Scientist: How does a minibinder grip a surface rich in glycine, alanine and proline, with exposed loop backbone and a few aromatic rings? That is the problem posed by this DUF4325 domain-containing protein from Gammaproteobacteria.

The target is: MKISIAVDFSKYPAGRFPEDGPYNGTKFREEVLAPRLRELGESEYLEVTLDGVAGVGSSFLEEAFGGLVRSGILPKEFLEERLIVSAEDDPLRDFARLAKKYIEEATAPTPPHEPAWTPSP

The starting binder is: HKILTEDEVYDLMDRFKEQYSDLYKENGRIFELDYLENGNGFLVTFMSGNEYEVFLDEDGELIVRKADELQ

Structure prediction before any mutation:
């Protein structure tokens, strides 16, 4: 499955929150990313291309992708494996790598006391 | 402060590219976009590293000015 930010969202993604502007990272995360990830099949990947955007902000990428990890709606390991951010050319390739880094660096919510059920030996 | 609407974002940026094509020739393509703190436009960072404030005034006129430099 493939999403184009430029086609499916905006050529001008920027900012984090609705208070910043209309094509913000919270809106993209909640209205585009999350629904598509929940619909993925067992062996399916979601690719998000930055190609075609006229520009993009690091705060947008951090809120959309780092925020996805922090929301806890899906396991961090699932996101690291199944969510791919891509671009064909620089400078957008640098932003694609940055988005992946935001996923890797974000902290998922910690489940309370869940490891206590794990069997010993 | 005024937050841009969806239509205003496209109007602003399309007009910027059309009216200020010489900045693209001098600076390359846009590298990064961020909303201005007052919400009426963008801080545009070009591949050159040069930054411009790009916004609409009260009359809807396009205003472009070089951003203050922070070193």
């Amino acid at each position: 499955m493939k999403i184009s930010i430029a086609v499916d969202f905006s050529k001008y993604p920027a900012g984090r929150f609705p208070e910043d502007g209309p094509y913000n990272g919270t809106k993209f995360r909640e209205e585009v990313l999350a629904p598509r990830l929940r619909e993925l099949g067992e062996s399916e990947y979601l690719e998000v291309t930055l190609d075609g955007v006229a520009g993009v902000g690091s705060s947008f990428l951090e809120e959309a992708f780092g925020g996805l990890v922090r929301s806890g709606i899906l396991p961090k390991e699932f996101l690291e494996e199944r969510l791919i951010v891509s671009a064909e050319d620089d400078p957008l390739r640098d932003f694609a790598r940055l988005a992946k880094k935001y996923i890797e660096e974000a902290t998922a919510p910690t489940p309370p006391h869940e490891p206590a059920w794990t069997p010993s030996p | 402060h005024k937050i841009l609407t969806e239509d205003e974002v496209y109007d602003l940026m399309d007009r910027f590219k059309e009216q200020y094509s010489d900045l693209y020739k001098e600076n390359g393509r846009i590298f990064e976009l961020d909303y201005l703190e007052n919400g009426n436009g963008f801080l545009v960072t070009f591949m050159s590293g040069n930054e411009y404030e790009v916004f609409l005034d009260e009359d809807g006129e396009l205003i472009v000015r070089k951003a203050d430099e922070l070193q």

Colleague: All structures and binding changes here come from computation, without laboratory measurement. Each round edits the template, the best binder so far. Edited residues are the binder's, and the partners they touch are the target's.

Scientist: The opening round is Y10Q/M13I/E32L/D34W. Y10 touches target S10, K11, Y12 and Y23, M13 meets Y12, E32 hydrogen-bonds to S58, and D34 grazes the surface. What happens?

Colleague: The set is predicted to diminish binding sharply. No reliable bound arrangement emerges, so the cause stays open.

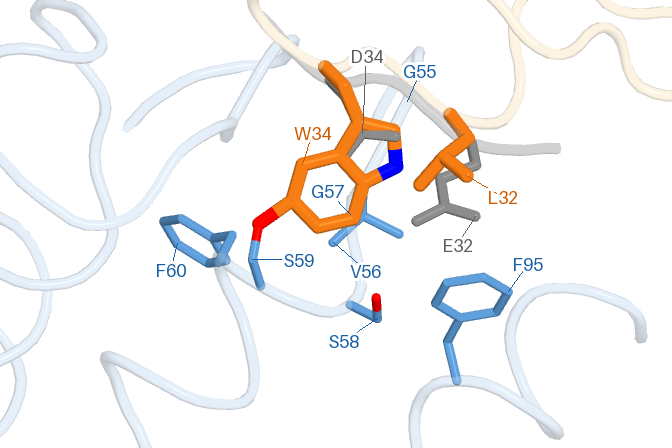
E32L and D34W near target G57, S58 and F95, with old side chains gray, new ones orange and target residues blue. Only one of the repeated predictions is pictured each time, with dashes for its possible hydrogen bonds; the text goes by what most predictions agree on, which may be fewer bonds.

Scientist: And E32M alone? Besides bonding to S58, this strand glutamate contacts target G57 and F95.

Colleague: Predicted binding is essentially unchanged, and the template stays. Methionine keeps only F95, suggesting that the S58 bonds are dispensable.

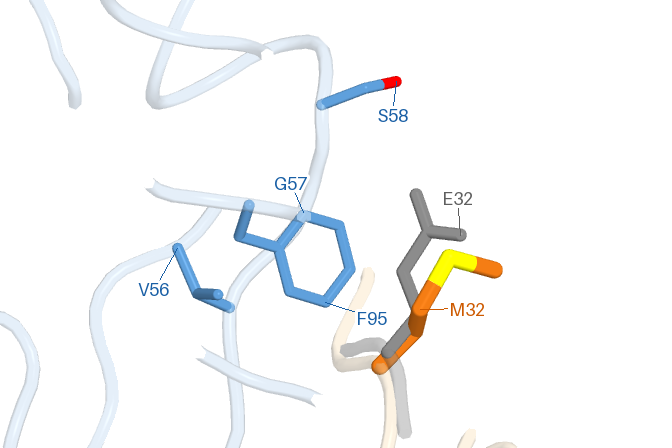
E32M beside target S58 and F95.

Scientist: What about Y10D, in the first helix? The tyrosine hydrogen-bonds to target S10 and K11 and leans against Y12 and Y23.

Colleague: It is predicted to boost binding and becomes the template. Aspartate accepts a hydrogen bond from target Y23, while binder E6 gains a salt bridge to target K27. A small acceptor may suit this spot better than a ring.

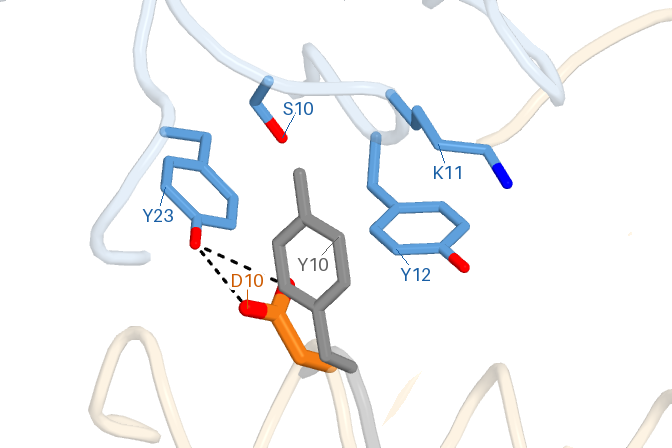
Y10D among target S10, K11, Y12 and Y23.

Scientist: Next is L33Q. The leucine rests against target Y12 and G55 and pairs its backbone with V56.

Colleague: That is predicted to diminish binding. Glutamine adds a backbone bond to G57 but loses Y12, so nonpolar contact with that ring probably matters.

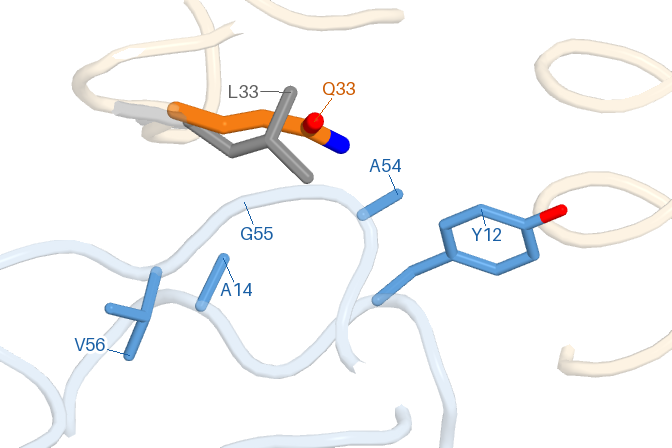
L33Q near target Y12, G55 and V56.

Scientist: How does I3M/F31L/E32I fare? I3 touches target E19 and G21, F31 meets P91 and F95, and E32 engages S58 and F95.

Colleague: Together they are predicted to boost binding, and all carry forward. M3 spans target P18 through G21, L31 keeps its partners and takes over the V56 backbone bond from binder L33, and I32 retains F95. Binder Y35 also gains a hydrogen bond to target Y23's backbone. The fit may be closer overall, but no single edit can take credit.

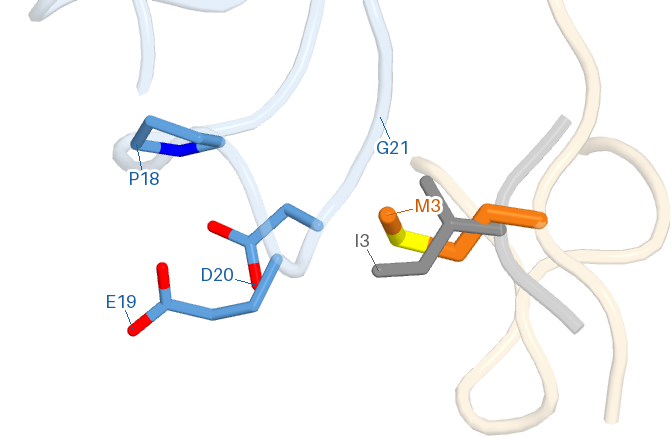
I3M beside target P18, E19, D20 and G21.

Scientist: Then Y35F? Along with that bond, the tyrosine covers target A14, G15, D20, G21 and P22.

Colleague: Removing the hydroxyl is predicted to diminish binding greatly. The Y23 bond disappears, as do the G15 and P22 contacts. The hydroxyl probably anchors the ring in this loop.

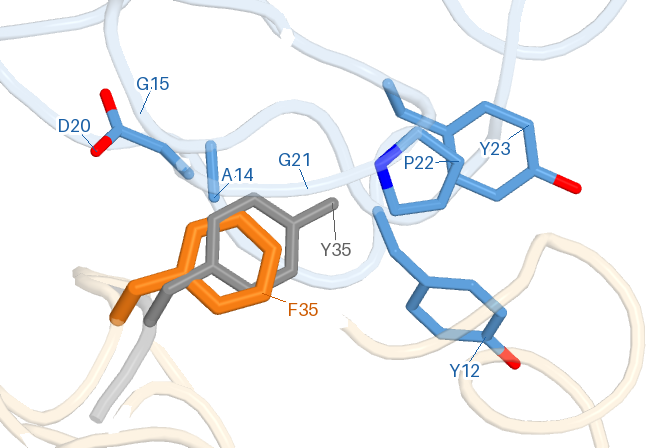
Y35F near target A14, G15 and D20 through Y23.

Scientist: Consider M3I/E6Q/D10E/K17E. M3 spans target P18 through G21, E6 pairs with K27, D10 bonds to Y23, and K17 has no lasting partner.

Colleague: The combination is predicted to diminish binding. E10 still bonds to target Y23, but I3 keeps only E19, neutral Q6 loses the salt bridge, and binder Y35 loses its hydrogen bond. Any of these losses could contribute.

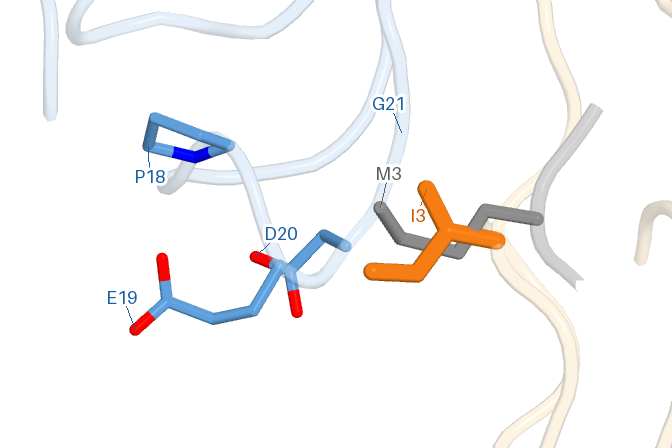
M3I alongside target P18 through G21.

Scientist: What of Y35L, replacing the tyrosine that lies in the target loop and bonds to Y23?

Colleague: Leucine is predicted to diminish binding. It reaches only A14 and D20, and its side chain cannot hydrogen-bond, which again suggests a role for the hydroxyl. The contacts don't explain why phenylalanine costs more.

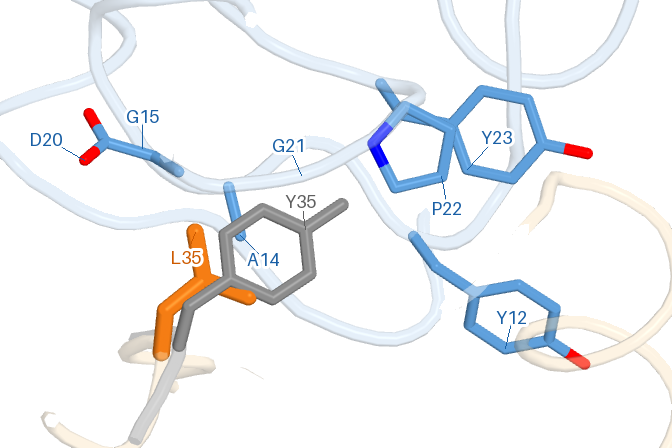
Y35L near target A14, G15 and D20 through Y23.

Scientist: And E6D/I30V/L31F/F42L? E6 pairs with target K27, I30 touches A54, L31 meets P91 and F95, and F42 contacts A14.

Colleague: This round is predicted to diminish binding. F31 keeps the same partners, but D6 loses the salt bridge, and V30 and L42 only skim their alanines. The shorter side chains may lack reach.

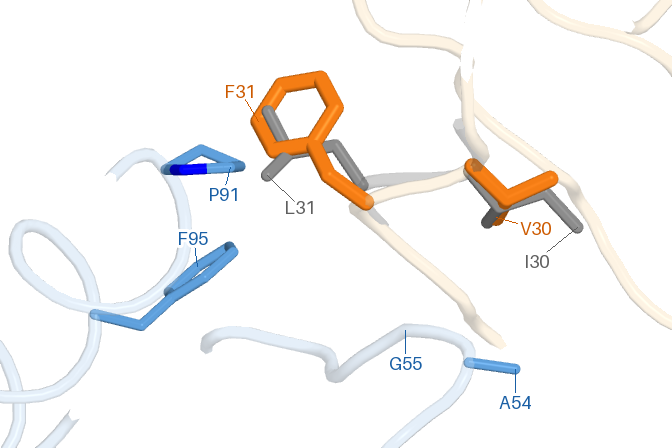
L31F and I30V near target A54, P91 and F95.

Scientist: What does D10F do? The aspartate sits against target Y23 and hydrogen-bonds to it.

Colleague: It is predicted to diminish binding steeply. Phenylalanine touches Y12 and Y23 but loses the bond. As with the original tyrosine, ring contacts seem a poor substitute.

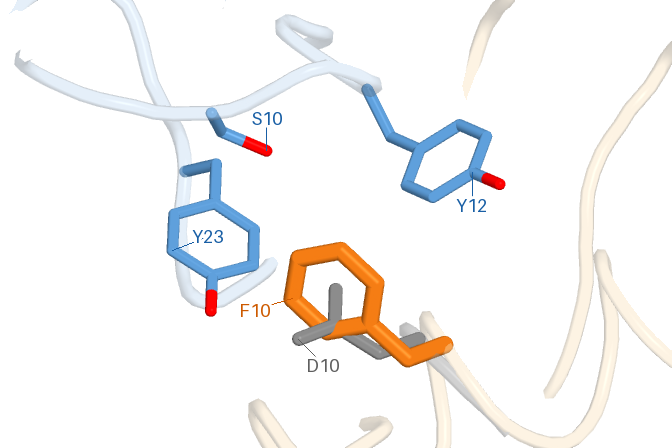
D10F beside target Y12 and Y23.

Scientist: How about L4Y, where the leucine just brushes target P22?

Colleague: Predicted binding holds about level, so the template stays. Tyrosine also just brushes P22, suggesting a peripheral position.

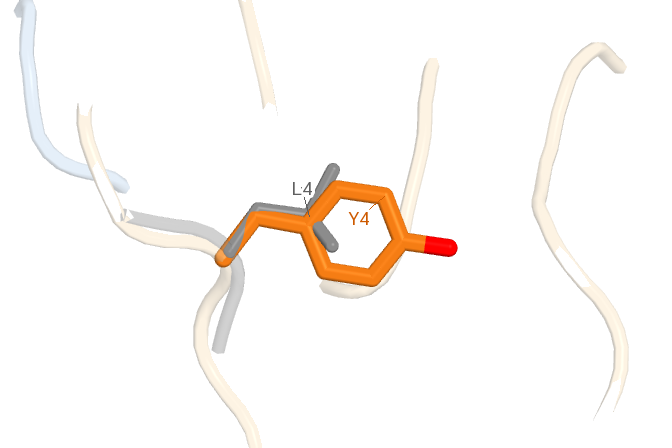
L4Y, with no target residue close enough to draw.

Scientist: Take R29E/I30M/I32L. R29 hydrogen-bonds to the backbone of target V53 and A54 and touches L92, I30 meets A54, and I32 meets F95.

Colleague: These edits are predicted to diminish binding. M30 and L32 keep their partners, while E29 has no stable contact. The reversed charge is a plausible cause, since glutamate cannot donate hydrogen bonds to backbone carbonyls, though it isn't tried alone.

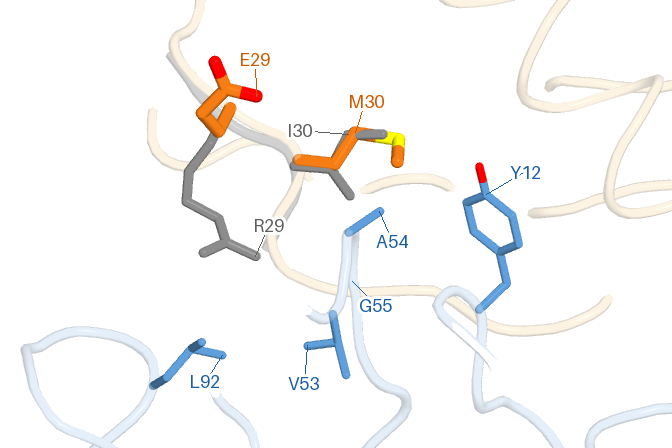
R29E and I30M near target V53, A54 and L92.

Scientist: And M3H/T5F/L31V/Y35D? M3 covers target P18 through G21, T5 grazes P22, L31 meets P91 and F95, and Y35 bonds to Y23.

Colleague: The group is predicted to diminish binding. H3 and F5 hardly engage, V31 loses F95, and D35 gives up the Y23 bond while placing negative charge near target D20. Lost contact and repulsion may both contribute.

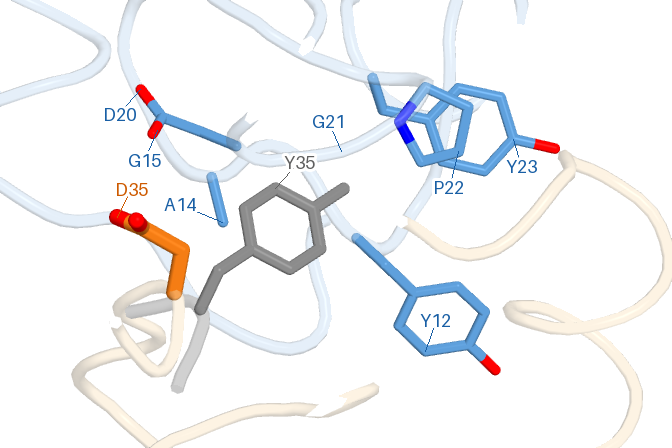
Y35D near target G15, D20 and Y23.

Scientist: What about V9Y? This helix valine nestles among target Y12, P22 and Y23.

Colleague: Little change in binding is predicted, and the template stays. Tyrosine keeps only P22, but new contacts elsewhere, including binder D10 with target Y12, may compensate.

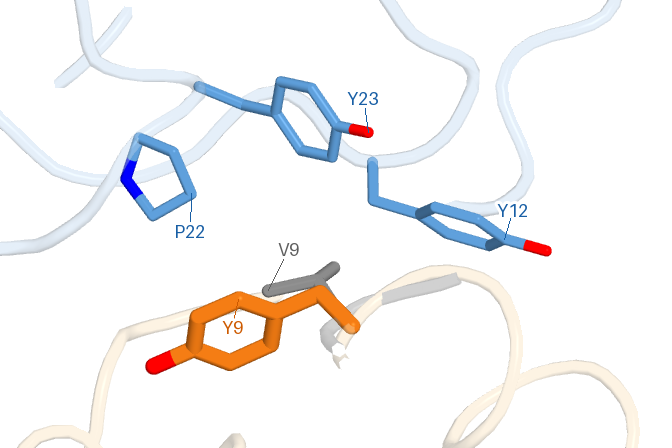
V9Y near target Y12, P22 and Y23.

Scientist: Now D14E/I30T/N38R/M47L. D14 grazes target Y12, I30 touches A54, N38 has no regular partner, and M47 meets P91.

Colleague: The set is predicted to boost binding and becomes the template. T30 hydrogen-bonds to target A54's backbone, although binder R29 loses its bond there. L47 keeps P91, E14 and R38 remain peripheral, and binder D10 gains contact with target Y12. A small hydroxyl may suit the exposed backbone, but its effect isn't isolated.

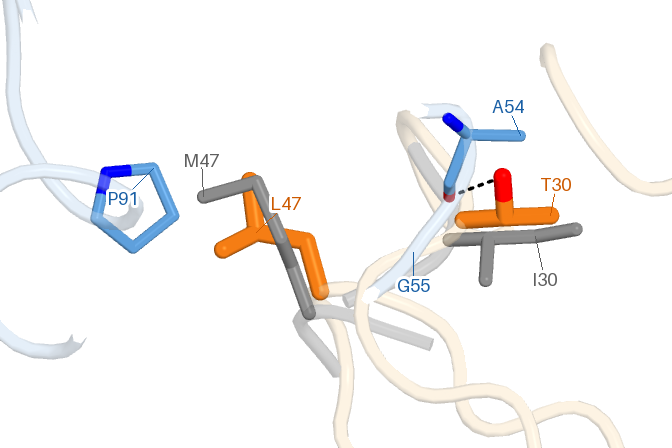
I30T and M47L near target A54, G55 and P91.

Scientist: And L4F/E6M/E14D? L4 skims target P22, E6 touches P22 and Y23 and pairs with K27, and E14 skims Y12.

Colleague: That is predicted to diminish binding. F4 and D14 stay marginal, while M6 touches K27 without a salt bridge. The missing charge may matter, as may lost contacts between binder D10 and target Y12, and binder F42 and target A14.

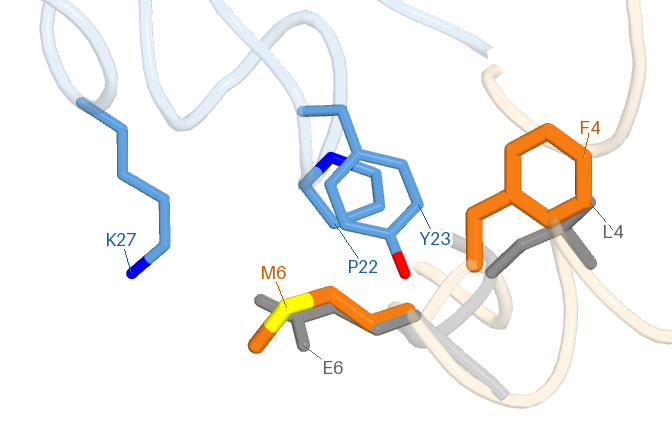
E6M and L4F near target P22, Y23 and K27.

Scientist: Which design comes out best?

Colleague: The one carrying I3M/Y10D/D14E/I30T/F31L/E32I/N38R/M47L, which is predicted to boost binding greatly over the start, with a confidently modelled interface.

Its sequence is: HKMLTEDEVDDLMERFKEQYSDLYKENGRTLILDYLERGNGFLVTFLSGNEYEVFLDEDGELIVRKADELQ

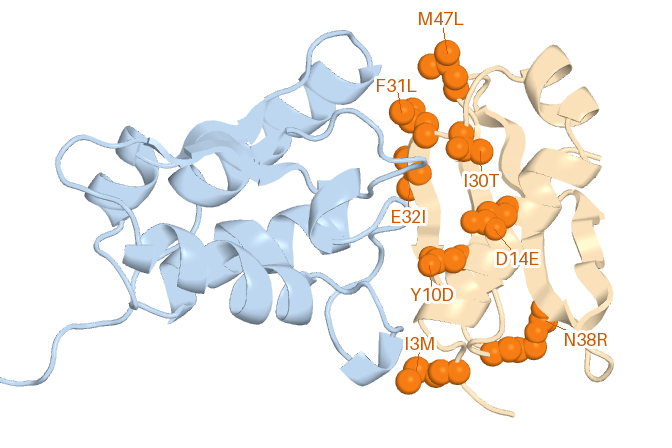
The final complex, with the target pale blue, the binder pale orange and changed side chains as orange spheres.

Scientist: So what does this target want from a binder?

Colleague: The predictions favor well-placed hydrogen bonds amid nonpolar contacts. The clearest preferences are binder Y35, bonding to target Y23's backbone, D10, bonding to that residue's side chain, and L33 against target Y12.

With less certainty, because the edits come in groups, they favor binder E6 opposite target K27, and R29 and T30 along the target's V53 and A54 backbone. Nonpolar binder L31, I32 and L47 cover the target's P91 and F95 patch. Binder positions 4 and 9 tolerate tyrosine.

The predictions argue against rings at binder position 10, glutamine at 33 and removing the hydroxyl at 35, and more tentatively against acids at 29 or 35 and shortening or neutralizing E6.